The starting design is a 93-residue minibinder set against an Ig-like domain-containing protein.

Target sequence: MAENYSAQNSITIKRLRSNDSLMLTFENNGIPLFQAVDEESGAVSPDWSIAANQPVRTPKVTSARGLAVSLSGHSWAYNGVALNFNGAESGGWKKDSTGKFSLNTSTGAIKIVGNLASKTNIAGDTLTYSCVASTAGVEYNLTGELPIAIQNMGASSYYLAILASTEQLTSKVTSCTLTTKLYAGANAITDYYIKWYKDTAAWTDKNGQKSVTVTRGDVDGTQLFIAEVYQSSSASQPIARAGVRIIDTADEFQIVCYITSSNKEVDTGQPVTVSAKIVNMTTGSTYTPTSASWTMDVMDKENWKSLKHSTTNSISVTTTETDRNGTQYDVDVLAECHFN

Starting binder sequence: GRPRLRIFFALGDDFPSVEVEVDADGNILSYHLVRYFKADQSELVKRIESRFRAERDADGRIVAVRVSIRTYDRDDQLLSADTRSNRFLDPDR

Here is the predicted structure of the unmutated complex.
């Protein structure tokens, strides 16, 4: 179903009639949130107790309208446990009670200053951030999440990271750079070949580049970019993969499906009507395009055949679709719109 | 009550797992979706795990959404972990 899923990630955001939105992202310092551990020896790489290896993540908040935003009330949690930054301040940084994390009290940035991977911690971790964002004299609570990659490194243990200069494109920030970094244990590897993909489709014009530029034209709402690394351009087997998702909030639209009938479940004489609309995710408002080509289908979940088709933004589900061959089935409703 | 009609915006072919919570008006409050891809659909991606949660104020308005997306390759290695948080400002401002 080519383009039939142009809004497949559509999320119903009812009553989101806002004039602006705040989005939280994190700026990196060129060091991936990644550690490998040798389960046998307990050795970790890179060693985050060494200052040059320490990753830093700085919260950044953008207004979709470009308004100034200030942050305060910075807090972090590690795997759901609040960090207590009770250490003495040195150079603008305060360590937490475990000695493994440091907070920049001015920016809210976190620095990881001790190893997290160990013989008993060989799976990924999560940092959670919270703050108060102030814009136009009004305060809002924001939260965000950062994954930390931790892998048990065996023989042939390669790790590929992609570091984006930003993960959010806007009307003002119209491009980002995706930079790959490859590791074998503690060793940074610089001689390698990358094959690039946009989602599942080859992005062959970029192959061989270890760093690529992504523009707004490369992103339709959101776009997953995948790098697959090879030891050389002639190698037949990849040695690692990584992905990063880039969002374009300047033109982000989603199809929102919702039930417009009083009945929420199909029964005899009780049809359910599903309607669809386009929402501008930047404003939260319903978007009415100058032209739109809708399709909606009631789908058989088992074989993905259309049971009923509509060329409008509304479709009714009845027992004709749910009650077949003496059996009652749940059905899916699929909506797609091509618009400008 | 569990709805007889579930509304999905996209499904992969391989054993999708969907848990959806909706309000009385059909608005999605949260979901946890796992999409699987067959090798002929994607040679690189095995599954995408998505979690969504909406936050409401005292008046029932959605004031924030949080989306967490984790993408895994054919070897169950994490390719990407993406989190988006949007806070919607007062529509009268």
């Amino acid at each position: 179903m080519a383009e039939n899923y142009s809004a497949q990630n559509s999320i119903t955001i009812k009553r989101l009639r806002s004039n602006d939105s705040l989005m939280l992202t994190f700026e990196n310092n060129g060091i991936p949130l990644f550690q490998a551990v040798d389960e046998e020896s307990g050795a970790v790489s890179p060693d985050w107790s060494i200052a040059a290896n320490q990753p830093v993540r700085t919260p950044k908040v953008t207004s979709a309208r470009g308004l100034a935003v200030s942050l305060s009330g910075h807090s972090w949690a590690y795997n759901g446990v609040a960090l207590n930054f009770n250490g003495a301040e040195s150079g603008g940084w305060k360590k937490d009670s475990t000695g493994k994390f440091s907070l920049n009290t001015s920016t809210g940035a976190i620095k990881i200053v001790g190893n997290l991977a160990s013989k008993t911690n060989i799976a990924g971790d999560t940092l959670t951030y919270s703050c108060v964002a102030s814009t136009a004299g009004v305060e809002y609570n924001l939260t965000g999440e950062l994954p930390i990659a931790i892998q048990n490194m065996g023989a042939s243990s390669y790790y590929l990271a992609i570091l984006a200069s930003t993960e959010q494109l806007t009307s003002k920030v119209t491009s980002c750079t995706l930079t790959t970094k490859l590791y074998a244990g503690a060793n940074a590897i610089t001689d390698y070949y990358i094959k690039w993909y946009k989602d599942t489709a080859a992005w062959t014009d970029k192959n061989g580049q270890k760093s690529v530029t992504v523009t707004r034209g490369d992103v339709d709402g959101t776009q997953l970019f995948i790098a697959e690394v090879y030891q050389s351009s002639s190698a037949s087997q990849p040695i690692a993969r990584a992905g990063v998702r880039i969002i374009d909030t300047a033109d982000e639209f989603q199809i929102v499906c919702y039930i417009t009938s009083s009945n929420k479940e199909v029964d005899t004489g009780q049809p359910v009507t599903v309607s669809a609309k386009i929402v501008n995710m930047t404003t939260g408002s319903t978007y009415t395009p100058t032209s739109a080509s809708w399709t909606m289908d009631v789908m058989d979940k088992e074989n993905w055949k259309s049971l009923k088709h509509s060329t409008t933004n509304s479709i009714s589900v009845t027992t004709t679709e749910t009650d077949r061959n003496g059996t009652q089935y749940d059905v899916d409703v699929l909506a797609e719109c091509h618009f400008n | 009550g569990r709805p007889r009609l579930r509304i999905f915006f996209a499904l992969g072919d391989d054993f999708p797992s969907v848990e959806v919570e909706v309000d009385a008006d059909g608005n999605i409050l949260s979901y946890h979706l796992v999409r699987y891809f067959k090798a002929d659909q994607s040679e690189l991606v095995k599954r995408i795990e998505s979690r969504f949660r909406a936050e409401r104020d005292a008046d029932g308005r959605i004031v924030a959404v949080r989306v967490s997306i984790r993408t895994y390759d054919r070897d169950d290695q994490l390719l990407s972990a993406d989190t988006r948080s949007n806070r919607f400002l007062d529509p009268d401002r």

Binder strand 5 lies along the target, making backbone hydrogen bonds from Leu79, Arg87 and Leu89 to target Gly243, Leu22 and Asp20, respectively. From strand 4 and the following loop, binder Arg66 pairs with target Glu145, and binder Asp73 and Asp75 with target Arg241.

All structures and binding effects here are computed estimates that experiments would have to confirm. Each variant mutates the reference, the best binder so far, and is compared with it.

What happens with I69Y in strand 4 and A81V in strand 5?

Result: Predicted affinity is about the same, and the reference stays. Binder Tyr69 rests against target Arg245 and binder Val81 against target Pro147, as their smaller predecessors do, so the extra bulk finds no new partner. The binder shifts, and its Thr71 loses a hydrogen bond to target Arg245.

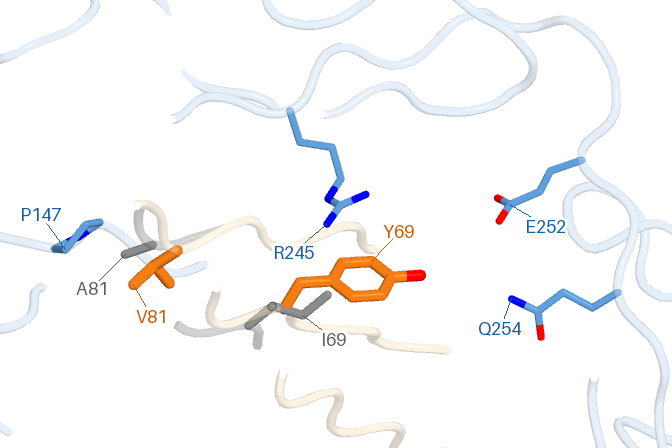
I69Y and A81V near target Pro147 and Arg245, with old side chains gray, new ones orange and target residues blue. Dashes in these pictures mark polar contacts in a single prediction; only those that persist from model to model count as bonds in the text.

How do D73N in strand 4 and S80R in strand 5 fare?

Result: The variant underperforms in silico and is dropped. Binder Asn73 lacks the charge that pairs Asp73 with target Arg241, while binder Arg80 puts a long, positive side chain where serine sits against target Gly243. Either could be responsible, and the new pose is too uncertain to show which.

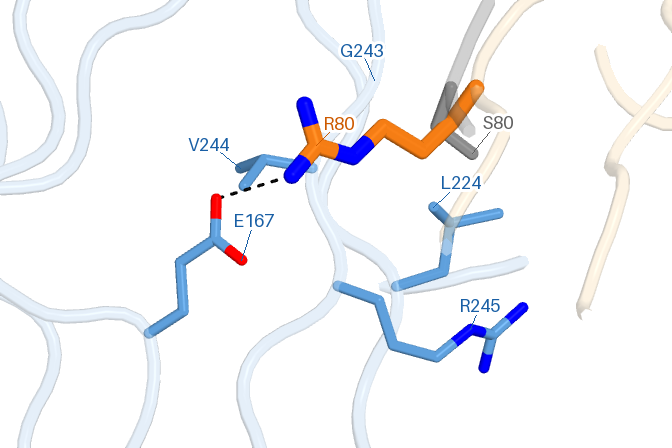
S80R near target Leu224, Gly243 and Arg245.

What about R84A in strand 5 with R93M at the C-terminus?

Result: The pair is expected to hurt and is not kept. In the reference, binder Arg84 lies against target Met23 and Ile247 and forms a salt bridge with target Glu252, whereas binder Arg93 only grazes the target. Losing Arg84's reach and charge is the likelier cause, though it is not tested alone and no reliable pose emerges.

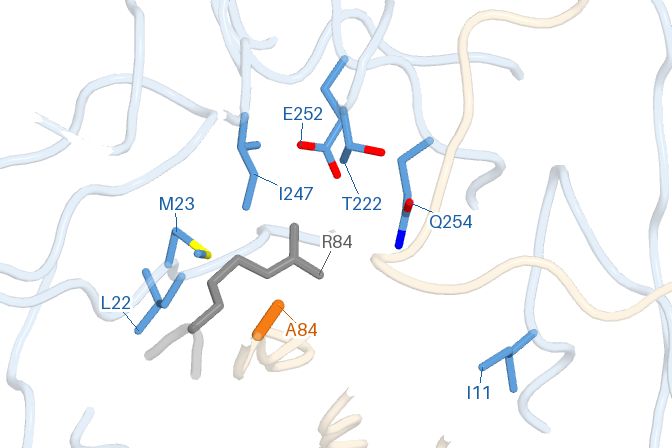
R84A near target Met23, Ile247 and Glu252.

What is the effect of F9R in an early loop and F52Y in strand 3?

Result: The prediction hardly moves, leaving the reference in place. Binder Phe9 merely brushes target Ile255 to Cys257, and Arg9 finds no lasting partner. Binder position 52 makes no stable target contact with either ring, so both sites appear peripheral.

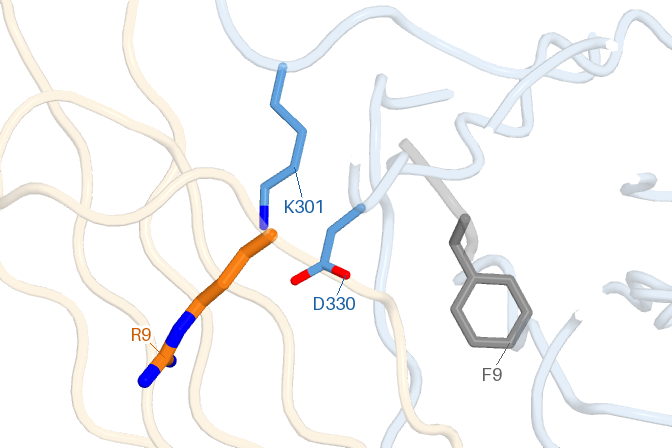
F9R near target Lys301 and Asp330, with the old binder laid onto the new pose.

How do L79R and N86H, both in strand 5, compare?

Result: Predicted affinity is lower, so both are discarded. Binder Leu79 nestles against target Ile226, Arg241 and Ala242, while binder Asn86 has only glancing contacts. An arginine at 79 would bring positive charge to a largely nonpolar patch beside another arginine. That is a plausible cause, but the variant cannot be placed with confidence and His86 may contribute.

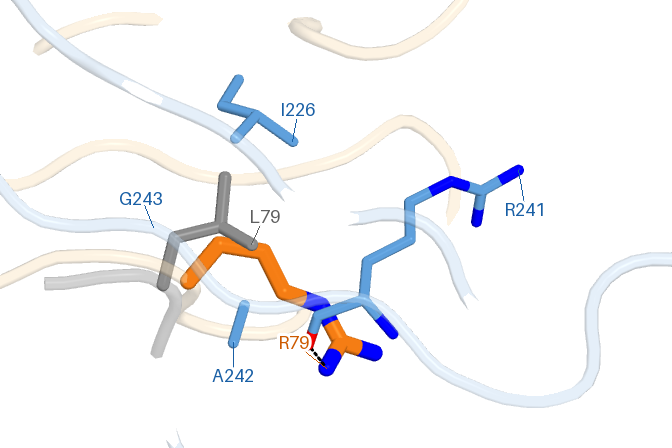
L79R near target Ile226, Arg241 and Ala242.

What follows from the loop mutations D25P and L44I, together with D82F in strand 5?

Result: This variant comes out ahead in the prediction and becomes the reference. Binder Asp82's salt bridge and hydrogen bond to target Arg245 give way to Phe82 lying against target Arg245 and Ile247. An aromatic ring can suit both an arginine's flat face and a nonpolar neighbor. Binder Ile44 keeps leucine's contacts with target Tyr197 and Ile226 but loses Arg241, and binder position 25 stays clear of the target. The credit cannot be divided among the three.

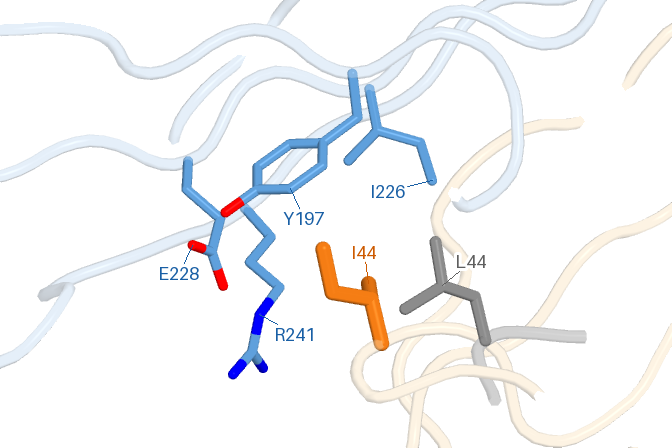
L44I near target Tyr197, Ile226 and Arg241.

What do N86R and F88Y do in strand 5?

Result: The pair is computed to be favorable and is carried forward. Binder Arg86 keeps asparagine's contact with target Met23 and adds a salt bridge to target Glu252. Binder Tyr88 stays against target Ser21, as phenylalanine does, and reaches target Leu16 and Ser18. Both new residues hydrogen-bond to the backbone of target Met281. Longer reach and added polar partners may explain the gain, although neither mutation is isolated.

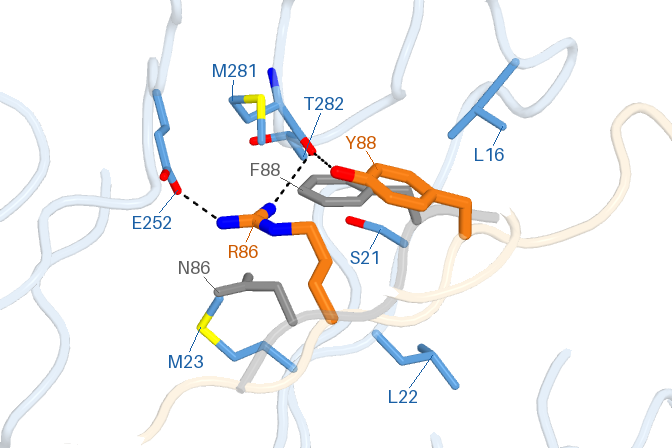
F88Y and N86R near target Ser21, Met23, Glu252 and Met281.

How does the same strand respond to R87V and L89F?

Result: Predicted affinity is higher, making this the new reference. Binder Val87 gives up arginine's hydrogen bond to the backbone of target Asn141, but retains contact with target Tyr140 and Leu142 and now leans on target Leu22. Binder Phe89 loses leucine's hydrogen bond to target Ser18 while extending its contacts to target Ser21, Leu67 and Thr135. The backbone pairing with target Leu22 and Asp20 survives, and binder Thr83 gains one with target Glu145. Together, the two residues seem to cover this hydrophobic patch more fully.

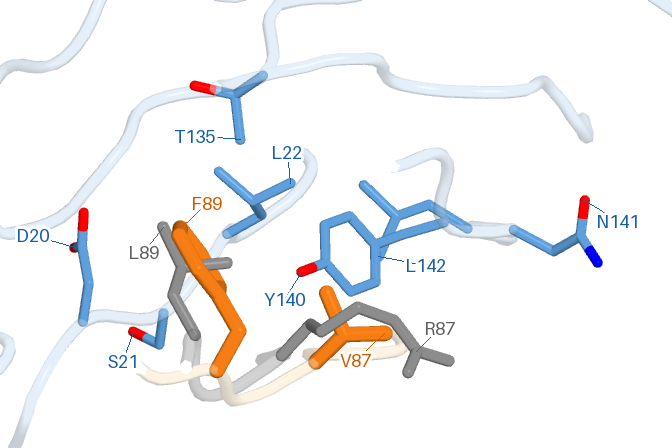
L89F and R87V near target Leu22, Thr135, Tyr140 and Leu142, with the old binder laid onto the new pose.

What does T83V do by itself in strand 5?

Result: The two designs are about level in silico, so threonine stays. Binder Val83 preserves Thr83's backbone hydrogen bond and side-chain contact with target Glu145. The residues are similar in shape, which suggests that the hydroxyl matters little.

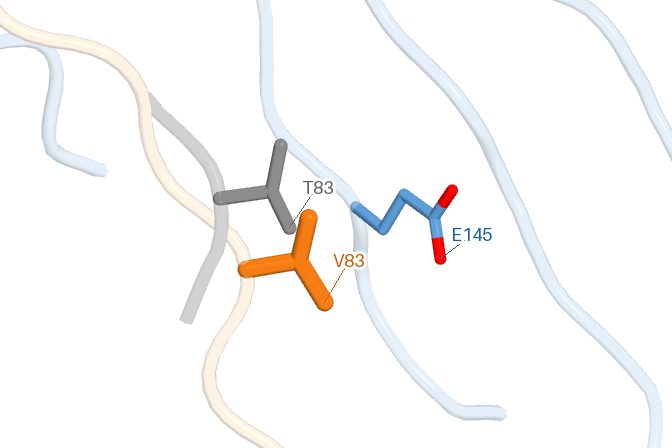
T83V beside target Glu145.

And T71D by itself in strand 4?

Result: The variant outperforms the reference in silico and replaces it. Binder Asp71 keeps threonine's contact with target Leu224 and adds a salt bridge to target Arg245, which has lacked that pairing since D82F. Charge complementarity is the likely reason, though the pose also adjusts and binder Tyr88 gains a hydrogen bond to target Glu252.

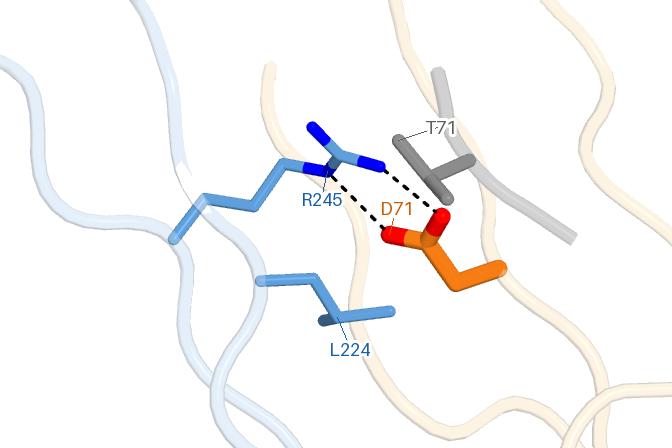
T71D near target Leu224 and Arg245.

Where do V20E in strand 1 and G60N in a loop leave the design?

Result: Computed binding is essentially unchanged, and neither is kept. Binder position 20 has no lasting target contact as valine or glutamate. Binder Gly60 skims target Lys14, and Asn60 just as lightly skims target Thr12 and Ile13.

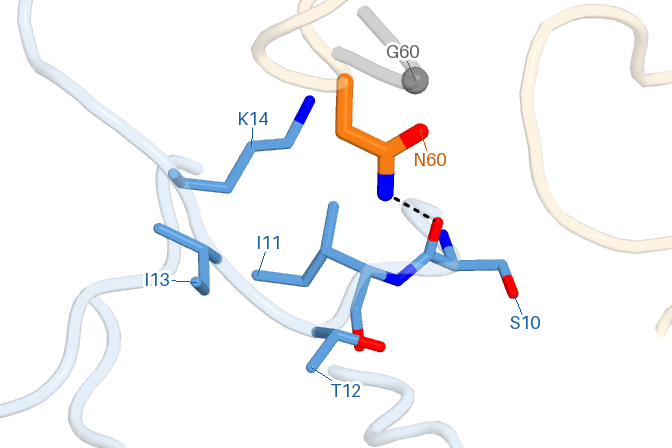
G60N near target Thr12, Ile13 and Lys14.

What comes of R4L and R61F in loops, plus A64R in strand 4?

Result: The prediction is close to a tie, and the reference holds. Binder Phe61 extends arginine's contact with target Arg17 to Arg15 and Leu16, and binder Arg64 gains a hydrogen bond to the backbone of target Asn141. Binder position 4 remains unengaged, while binder Val87 loses its side-chain contact with target Leu22. The added contacts bring no evident net benefit.

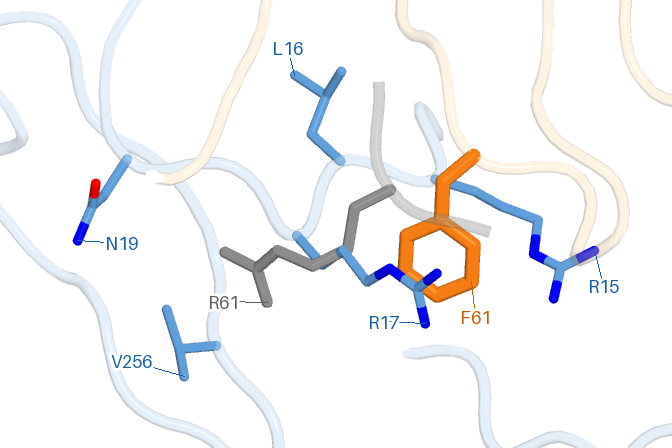
R61F near target Arg15, Leu16 and Arg17.

What does R4L do alone?

Result: It is computed to be roughly neutral and is left out. Neither arginine nor leucine at binder position 4 holds a contact with the target, which fits the indifference to charge.

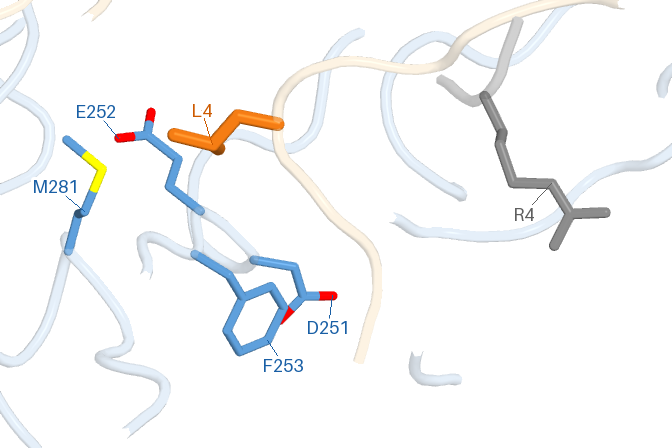
R4L near target Asp251, Glu252 and Phe253, with the old binder laid onto the new pose.

How does R61F fare with another loop mutation, E43T?

Result: Predicted affinity stays similar, so the reference stands. Binder Phe61 again spreads over target Arg15 to Arg17, but the shorter binder Thr43 loses glutamate's hydrogen bond to target Tyr197. The effects may cancel, or both may be small.

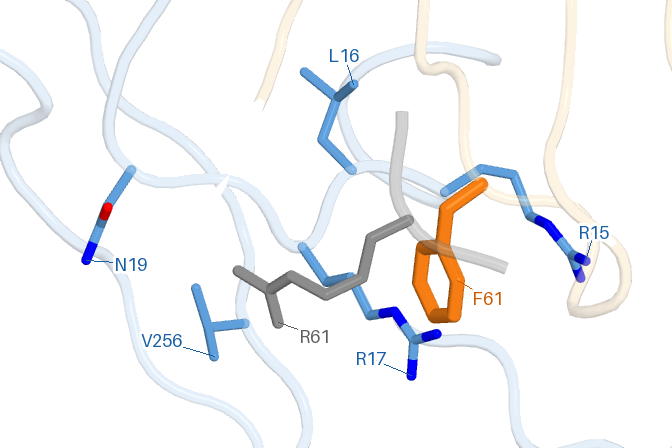
R61F beside target Arg15, Leu16 and Arg17.

What about E43T with the loop mutations F8I and A10L?

Result: The variant is expected neither to help nor to hurt, and is not adopted. Binder Ile8 and Leu10 replace unengaged residues and make only faint contact with target Ala335 and Glu336. Binder Thr43 again gives up the hydrogen bond to target Tyr197, suggesting that this bond is not essential.

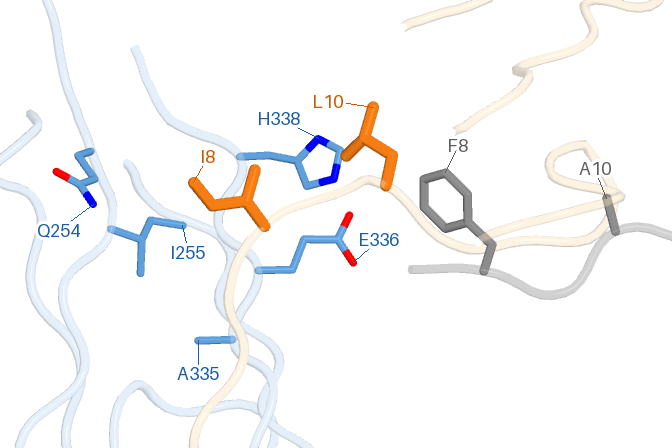
F8I and A10L near target Ala335 and Glu336, with the old binder laid onto the new pose.

The best design carries D25P, L44I, T71D, D82F, N86R, R87V, F88Y and L89F. It comes out far ahead of the start in the prediction, with a confidently modelled interface.

Final binder sequence: GRPRLRIFFALGDDFPSVEVEVDAPGNILSYHLVRYFKADQSEIVKRIESRFRAERDADGRIVAVRVSIRDYDRDDQLLSAFTRSRVYFDPDR

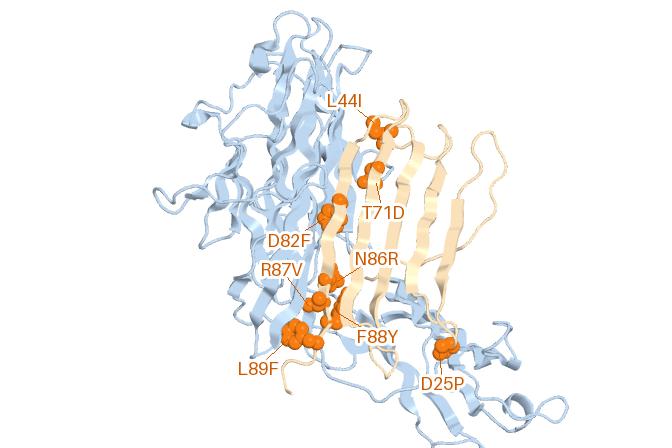
The whole final complex, with the target pale blue, the binder pale orange and side chains that differ from the start as orange spheres.

For this target, the predictions favor a binder whose strand 5 pairs with the target backbone and matches each patch along it. They favor hydrophobic binder Val87 and Phe89 over target Leu22 and Tyr140, Phe82 against target Met23 and Arg245, and Leu79 and Ile44 around target Ile226. Binder Arg86 and Tyr88 supply a positive charge and a hydrogen-bond donor for target Glu252, while binder Arg84 ends up paired with target Glu167. Acidic residues suit the target's arginines: binder Asp71 for Arg245, and binder Asp73 and Asp75 for Arg241. Of the retained mutations, only T71D is tested alone.

The predictions argue against arginine at binder position 79 or 80, removing the charge of binder Asp73, and trimming binder Arg84, though each warning comes from a double mutant. They show little to gain from the substitutions tried at peripheral binder positions such as 4, 8 to 10, 60 and 61.